Editing a minibinder against bacterial 6-phospho-beta-glucosidase

Target, bacterial 6-phospho-beta-glucosidase (possibly one domain of it): MQALKIAVIGGGSSYTPELIEGIIVRYEQLPVTELALVDVESGREKVEIIAALTRRMLKHKGLEQVAVSVHFTLDEAIRGASFVLTQLRVGQAGGARRR

Starting binder: QTLWRMYRFRTEDGNIFLIYRFDPETGLAIISMEMYDPEEPEEFLPELRDRLVEEGDFDILGGVSEVLSVMLDIIVEAHRAALAAEEDDDDDDQ

In silico complex, binder last:
């Protein structure tokens, strides 16, 4: 069982549940060991709700061994990650992503 | 060498860009999804264009959900390829 951590930047996004469902459906080919959700502090309420939903989705699929973590700093979220998924806001002008 | 790929999807929700970066030294892949930039990624892409190993431009029926599915399939393939490379790298029959 090799570590397979996926960090989701902007984990409080309304897209995150679909992303999580898609990861779970692909578990046989992508056996994640940790799903790290990270957002800014102002998005705490949303990301915590999505984390709770993620844990229920995993339980429903018999995948409770998959860790779900919530972060408000990038360094914690991406430490040891194999994949980092970033999501930008709709309507961003000019520069795609700072830092 | 970091591998860069960029795909633009023209969708009902607007233009969505997937930018894939893989660093073989660390094994880290970063996948970015950028949406609704009517000025296009040219403002942030001049240096990216010099480093792209693949780019594509697609029409897709649907919106963000369909692009998310494509992104996840890319991730599955990247994981499969990494496993295959590990297998080739260590042939114990030697």
């Amino acid at each position: 069982m090799q570590a397979l951590k996926i960090a989701v930047i902007g984990g409080g996004s309304s897209y995150t549940p679909e992303l999580i469902e898609g990861i779970i459906v692909r578990y046989e080919q992508l056996p994640v060991t940790e799903l790290a959700l990270v957002d800014v502090e102002s998005g705490r309420e949303k990301v915590e709700i999505i984390a709770a939903l993620t844990r229920r989705m995993l339980k429903h699929k018999g995948l409770e061994q998959v860790a779900v973590s919530v972060h408000f700093t990038l360094d914690e979220a991406i430490r040891g990650a194999s994949f980092v998924l970033t999501q930008l806001r709709v309507g961003q002008a000019g520069g795609a992503r700072r830092r | 060498q970091t591998l860069w790929r960029m795909y633009r999807f023209r969708t009902e929700d607007g233009n969505i860009f997937l930018i894939y970066r893989f660093d073989p030294e660390t094994g880290l892949a970063i996948i970015s999804m950028e949406m609704y930039d009517p000025e296009e990624p040219e403002e942030f892409l001049p240096e990216l264009r010099d480093r792209l190993v693949e780019e594509g431009d697609f029409d897709i029926l649907g919106g963000v959900s369909e692009v998310l599915s494509v992104m996840l399939d890319i991730i599955v393939e990247a994981h499969r390829a990494a496993l295959a490379a590990e297998e080739d790298d260590d042939d114990d029959d030697q």

Nothing here is measured by experiment; all structures and binding effects are computational predictions.

Variant 1. Provided L68F and L72D are present, the binder's hold on the target is predicted to loosen greatly. In the binder's helix, L68 rests against target E18, and L72 nestles among target L19, G22, I23 and R26. Neither replacement keeps a stable contact, and the binder docks differently. A charged aspartate plausibly suits that largely nonpolar patch poorly, though the bulkier F68 may contribute. The starting design remains the incumbent, the best so far.

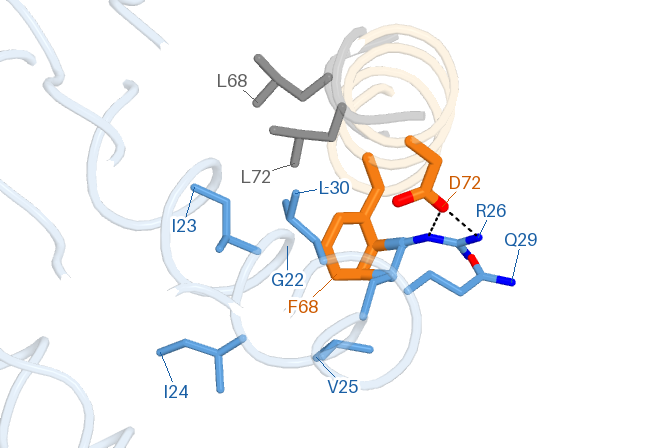
L72D and L68F near target G22, I23 and R26, with the old binder overlaid on the new pose, old side chains gray, new ones orange and target residues blue. Each close-up shows one of several predicted models, with close polar atoms joined by dashes; a bond that most other predictions lack is treated as absent in the text.

Variant 2. When I31Y and F44Y are introduced into the incumbent, predicted binding is weakened. Binder position 31 lies in the third strand, which pairs with a target strand. Tyrosine keeps isoleucine's backbone hydrogen bonds to target V84 and T86 and its contact with L85, and adds F83. However, binder L28 loses target F83 and binder L72 loses target I23, so the ring may crowd the interface. Loop position 44 stays clear of the target. Both edits are dropped.

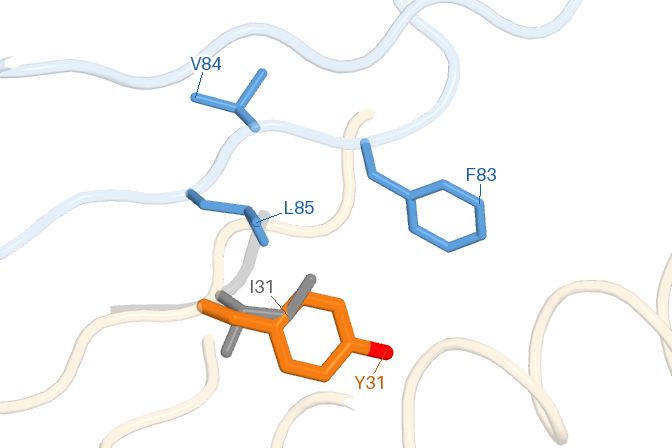
I31Y beside target F83, V84 and L85.

Variant 3. Judged against the incumbent, F44Y with L68I confers essentially no change in predicted binding. Y44 now reaches target V90, while I68 trades target E18 for Y15 and L19. These new nonpolar contacts bring no net gain, and the incumbent stays.

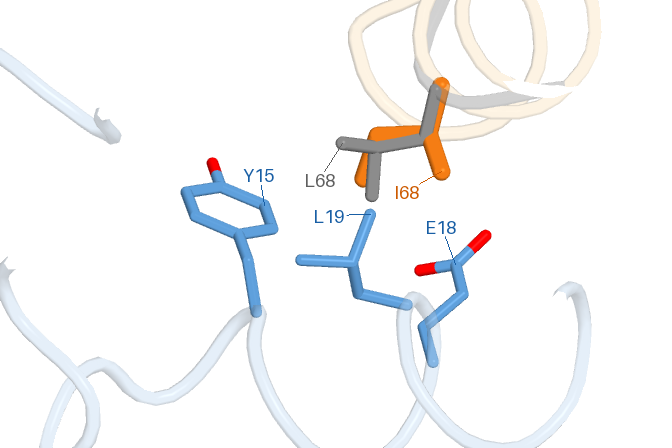
L68I with target Y15, E18 and L19.

Variant 4. What is modeled in this case is S69E with L72I, and the pair appears to leave binding about the same. In the binder's helix, E69 turns serine's hydrogen bond with target R26 into a salt bridge. I72 preserves leucine's contacts, and neighboring M71 picks up target L19. Position 72 seems to accept another aliphatic residue of the same size, but neither edit is kept.

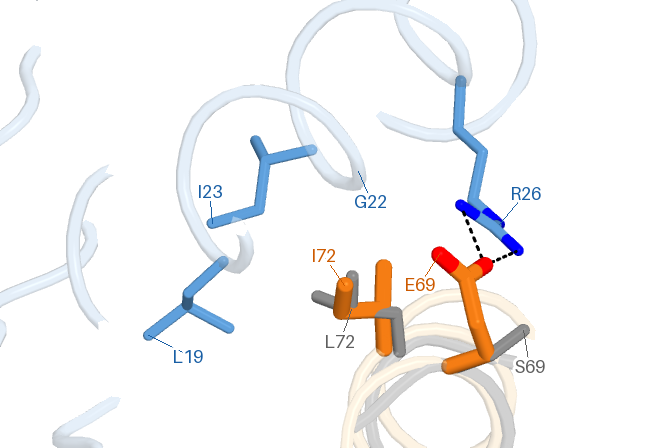
L72I and S69E facing target L19, G22, I23 and R26.

Variant 5. Provided the binder carries L28F and I30V, its hold is expected to loosen. Near the start of the pairing strand, L28 touches target A81 and F83, whereas F28 touches A81, S82 and V84. V30 still meets target V84, as isoleucine does. The lost contact with F83 may matter, although the edits cannot be separated. The incumbent is unchanged.

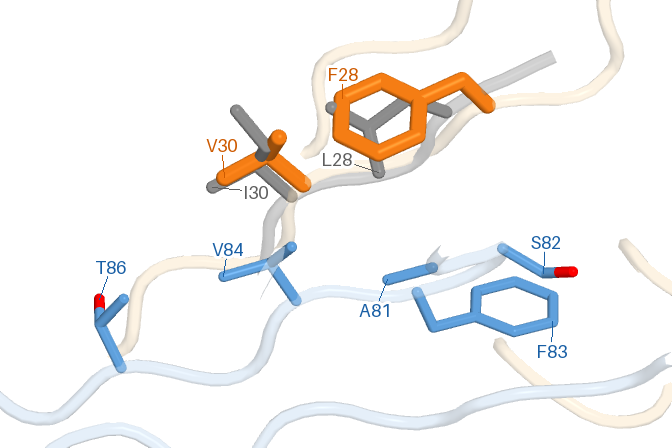
L28F and I30V along target A81, S82, F83 and V84.

Variant 6. When I31T and F44Y enter the incumbent, computed binding is weakened. T31 retains the strand pairing and the contact with target L85, and adds a hydrogen bond with T86. Binder E34 gains a salt bridge to target R89, but binder M33 loses its backbone bond to target T86. Y44 makes no lasting contact. Threonine probably covers the nonpolar L85 less well than isoleucine, and the variant is set aside.

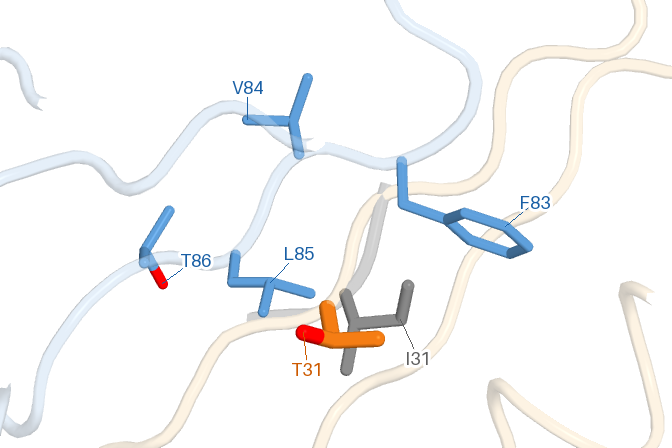
I31T next to target V84, L85 and T86.

Variant 7. Against the incumbent, M33Q, M35L and V76I together confer diminished binding in the prediction. Methionine 33 pairs backbone to backbone with target T86 and L88; glutamine keeps a hydrogen bond to T86 but merely leans on L88. L35 gives up target V90 and only grazes R89. In the helix, I76 keeps valine's contacts, while L72 loses target L19 and I23. Frayed strand pairing is a likely cause, and no edit is retained.

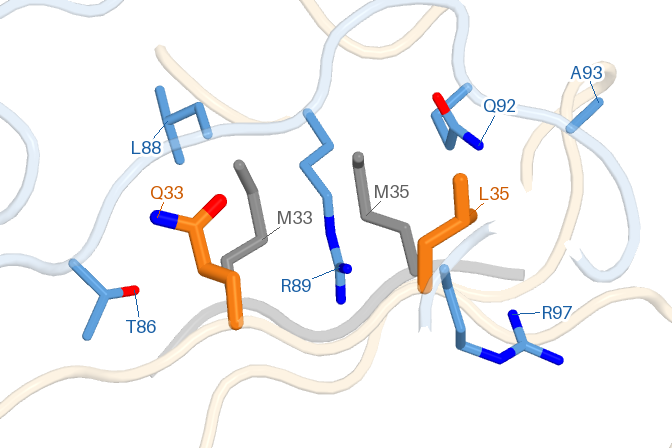
M35L and M33Q near target T86, L88 and R89, with the old binder overlaid on the new pose.

Variant 8. The edits modeled here are L28F, I31L and L61P, and they appear to impair binding. F28 again lacks contact with target F83. L31 still touches target L85 but loses the backbone bond to T86, and binder I30 slips off target V84. Loop position 61 is away from the target before and after. Leucine favors strands less than isoleucine does, which may contribute. The incumbent stands.

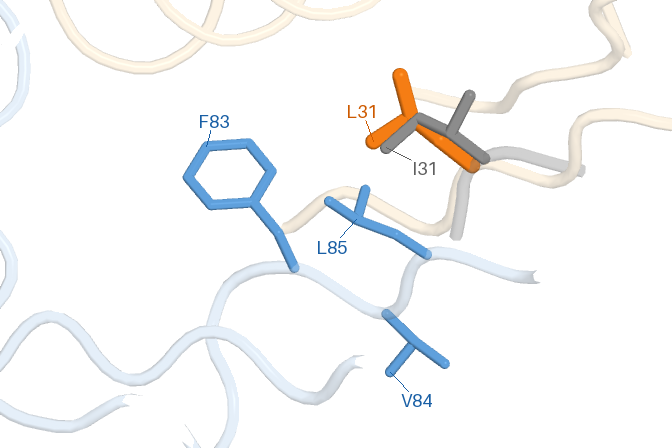
I31L opposite target F83, V84 and L85.

Variant 9. Provided S65R, I75V and E86D are present, the binder's hold is predicted to tighten. All lie in the binder's helix. S65 hydrogen-bonds to target E18, whereas R65 lies along it and forms a salt bridge. The smaller V75 keeps target L30 and F83 and releases L85, which binder M71 now contacts. Position 86 only brushes target Q2 either way, and binder M35 gains a backbone bond to target V90. The charge pair is an appealing explanation, but no edit is isolated. This variant becomes the incumbent.

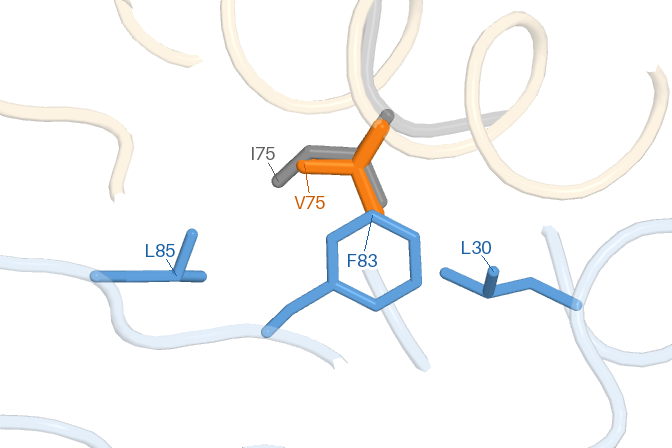
I75V with target L30, F83 and L85.

Variant 10. When I30T and F44Q are introduced into the new incumbent, predicted binding is improved. T30 touches target V84 just as isoleucine does, position 44 has no lasting target contact before or after, and binder L68 loses a contact with target Y15. The contacts do not explain the gain. Both edits are carried forward into the incumbent.

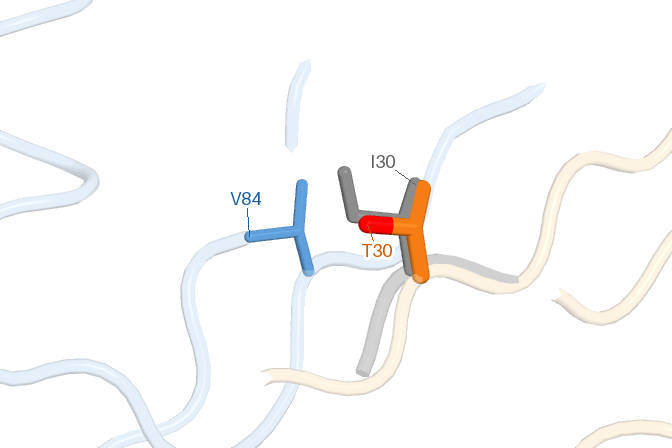
I30T beside target V84.

Variant 11. Judged against that incumbent, L28F, M35Y and H79R confer greatly diminished binding in the model. Binder L28 now spans target A81 through V84, but F28 keeps only V84. M35 lies against target Y15, L88 and R89; tyrosine preserves the backbone bonds to L88 and V90 but no longer nestles against Y15 or L88. In the helix, R79 keeps histidine's partners, target L4, L30 and F83, while placing a charge among them. Any of these changes could be costly, and all are dropped.

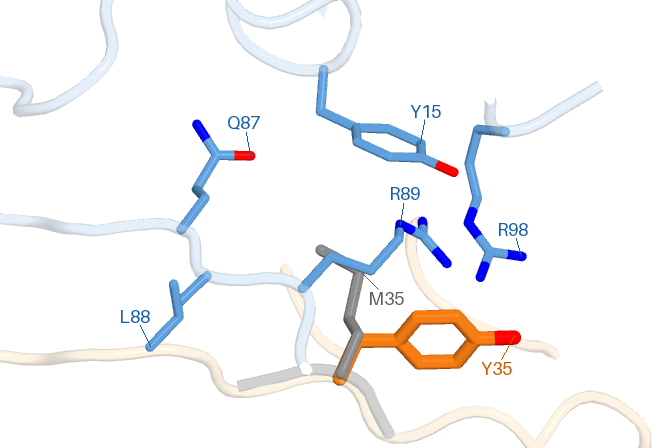
M35Y near target Y15, L88 and R89.

Variant 12. What is modeled next is I31L with M35Y, which appears to impair binding severely. L31 reproduces isoleucine's contacts this time, but Y35 loses its backbone bonds and scarcely reaches target R89. Binder Y36 also leaves target V90, and binder D37 loses its salt bridge to target R89. The end of the strand seems to peel away, perhaps because a rigid ring fits less well than flexible methionine. The incumbent stays.

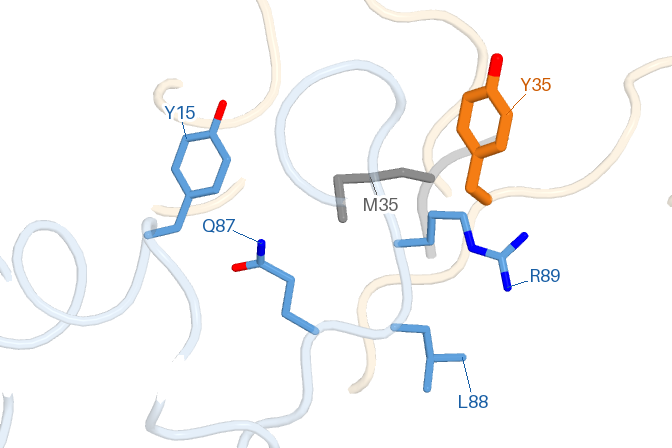
M35Y with target Y15, Q87, L88 and R89.

Variant 13. With M35F and H79M present, the binder's hold is expected to loosen greatly. F35 keeps the backbone bonds and touches target Y15 and R89, losing only its side-on contact with L88. M79 keeps target L30 and F83 but exchanges L4 for I6. Such modest shifts do not explain so large a decline, though an aromatic at 35 again accompanies it. Neither edit is kept.

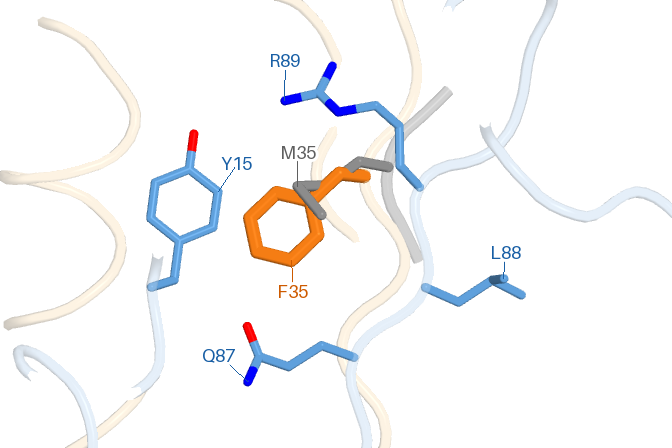
M35F among target Y15, L88 and R89.

Variant 14. When A29R, I31V and E34D are introduced into the pairing strand, computed binding is weakened. R29 keeps alanine's backbone bonds to target S82 and V84 and its contact with F83, and V31 keeps isoleucine's partners. E34 stretches across target L88 and V90, but the shorter D34 hardly reaches L88. Binder L28 loses target F83, and the bridge from binder D37 to target R89 disappears. Side-chain length may matter even where the backbone still pairs. The incumbent is retained.

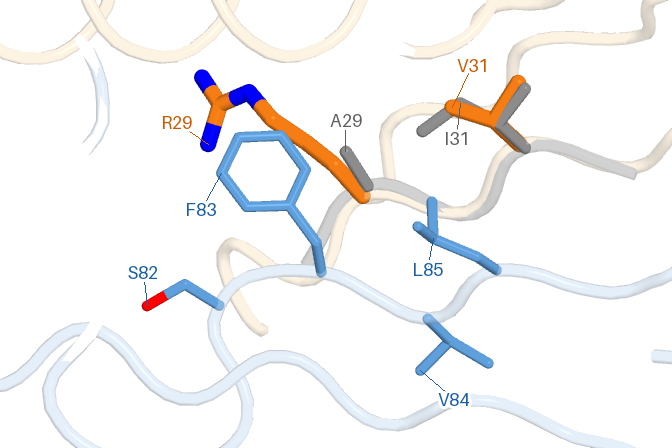
I31V and A29R along target S82, F83, V84 and L85.

Variant 15. Compared with the incumbent, E34P and L83E confer much poorer predicted binding. P34 has only a glancing contact with target L88 and none with V90. Binder M35 loses target Y15, and D37 again loses its bridge to target R89. Binder position 83, in the helix, has no stable target contact in either form. Proline lacks a backbone NH and restricts the chain, so it probably distorts the strand. Both edits are discarded.

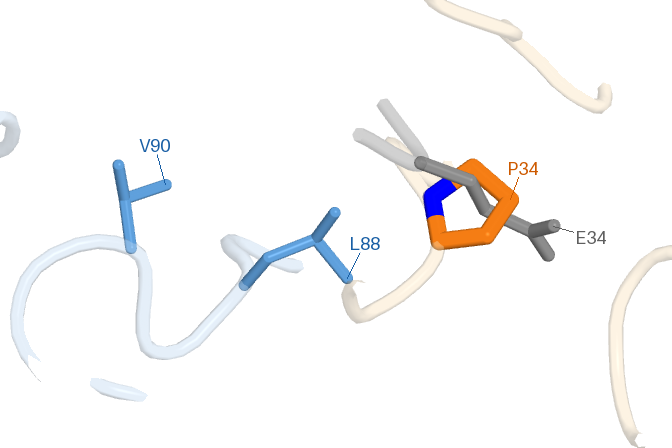
E34P near target L88 and V90.

Variant 16. The model here carries M35Q, L68M and L83W, and they appear to impair binding. M68 adds target Y15 and L19 to leucine's contact with E18, and W83 reaches target Q2. Q35, however, touches only target L88 and forfeits its backbone bonds, while binder M71 leaves target L85. The additions along the helix apparently fail to offset these losses. The incumbent holds.

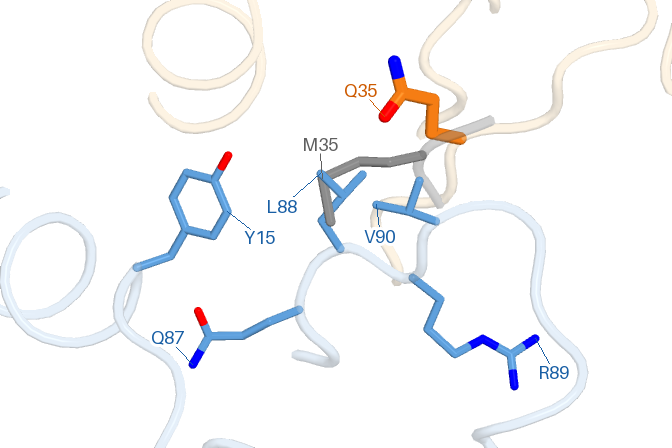
M35Q beside target Y15, L88, R89 and V90.

Variant 17. Provided L28V, M33F and L72W are present, the binder's hold is predicted to loosen drastically. The variant cannot be placed reliably on the target, so its contacts are unknown. In the incumbent, L28 and M33 line the target's strand, and L72 sits against target L19, G22, I23 and R26. Tryptophan may be too large for that site, but the other edits could equally be responsible. None is kept.

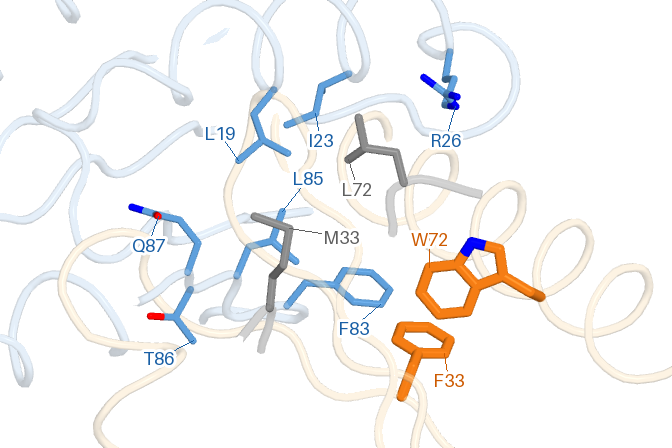
L72W and M33F near target L19, I23, R26, T86 and Q87, with the variant overlaid on the incumbent's pose.

Variant 18. When D13F, I31Q and D37Y are introduced, predicted binding is greatly weakened. Polar Q31 loses the backbone bonds and the contact with target L85, only skimming V84, and binder M33 loses target T86 and Q87. In the following loop, Y37 gives up aspartate's salt bridge to target R89 and hydrogen bond to Q92. Loop position 13 stays off the target. Losing both strand pairing and a charge pair plausibly explains the fall, and the edits are dropped.

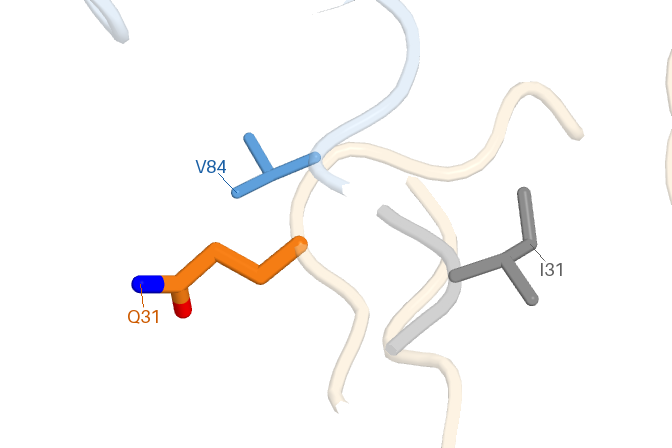
I31Q near target V84, with the old binder overlaid on the new pose.

The best design overall is variant 10, which carries I30T, F44Q, S65R, I75V and E86D. It is predicted to bind better than the starting design, with a confidently modeled interface.

Final binder: QTLWRMYRFRTEDGNIFLIYRFDPETGLATISMEMYDPEEPEEQLPELRDRLVEEGDFDILGGVREVLSVMLDIVVEAHRAALAADEDDDDDDQ

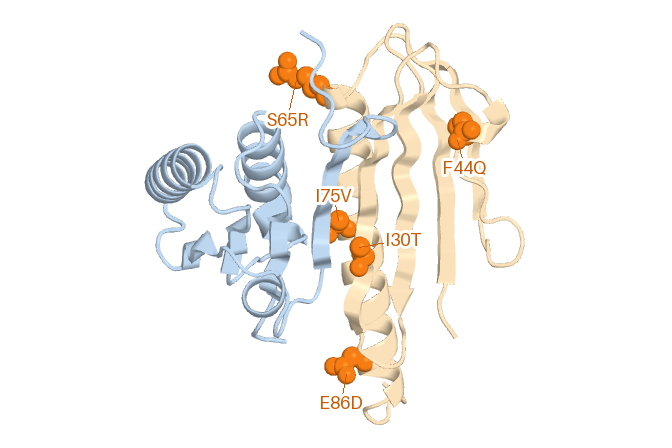
The whole final complex, with the target pale blue, the binder pale orange and side chains that differ from the start as orange spheres.

For this target, the predictions favor a strand that pairs with target S82 through V90, backed by a helix covering the neighboring nonpolar surface. On the binder's strand, backbone bonds come from A29, I31, M33 and M35. The preferred side chains are leucine at 28, isoleucine at 31 against target L85, flexible methionines at 33 and 35, and the long glutamate at 34. Threonine serves at 30, and an acidic residue just beyond the strand, at 37, complements target R89.

On the binder's helix, the predictions favor a medium aliphatic residue at 72 and tolerate leucine or isoleucine at 68. V75, V76 and H79 cover the patch around target L30 and F83. Charges match at the margins, with binder R65 facing target E18 and binder D73 facing target R26.

The models disfavor aromatics at 28 and 35, proline within the strand, and charge or great bulk at 72. Every variant that replaces I31 or M35 fares worse, even with a conservative edit. Because edits always come in combination, these preferences are inferences, but they suggest that preserving the strand's fit matters more than adding contacts.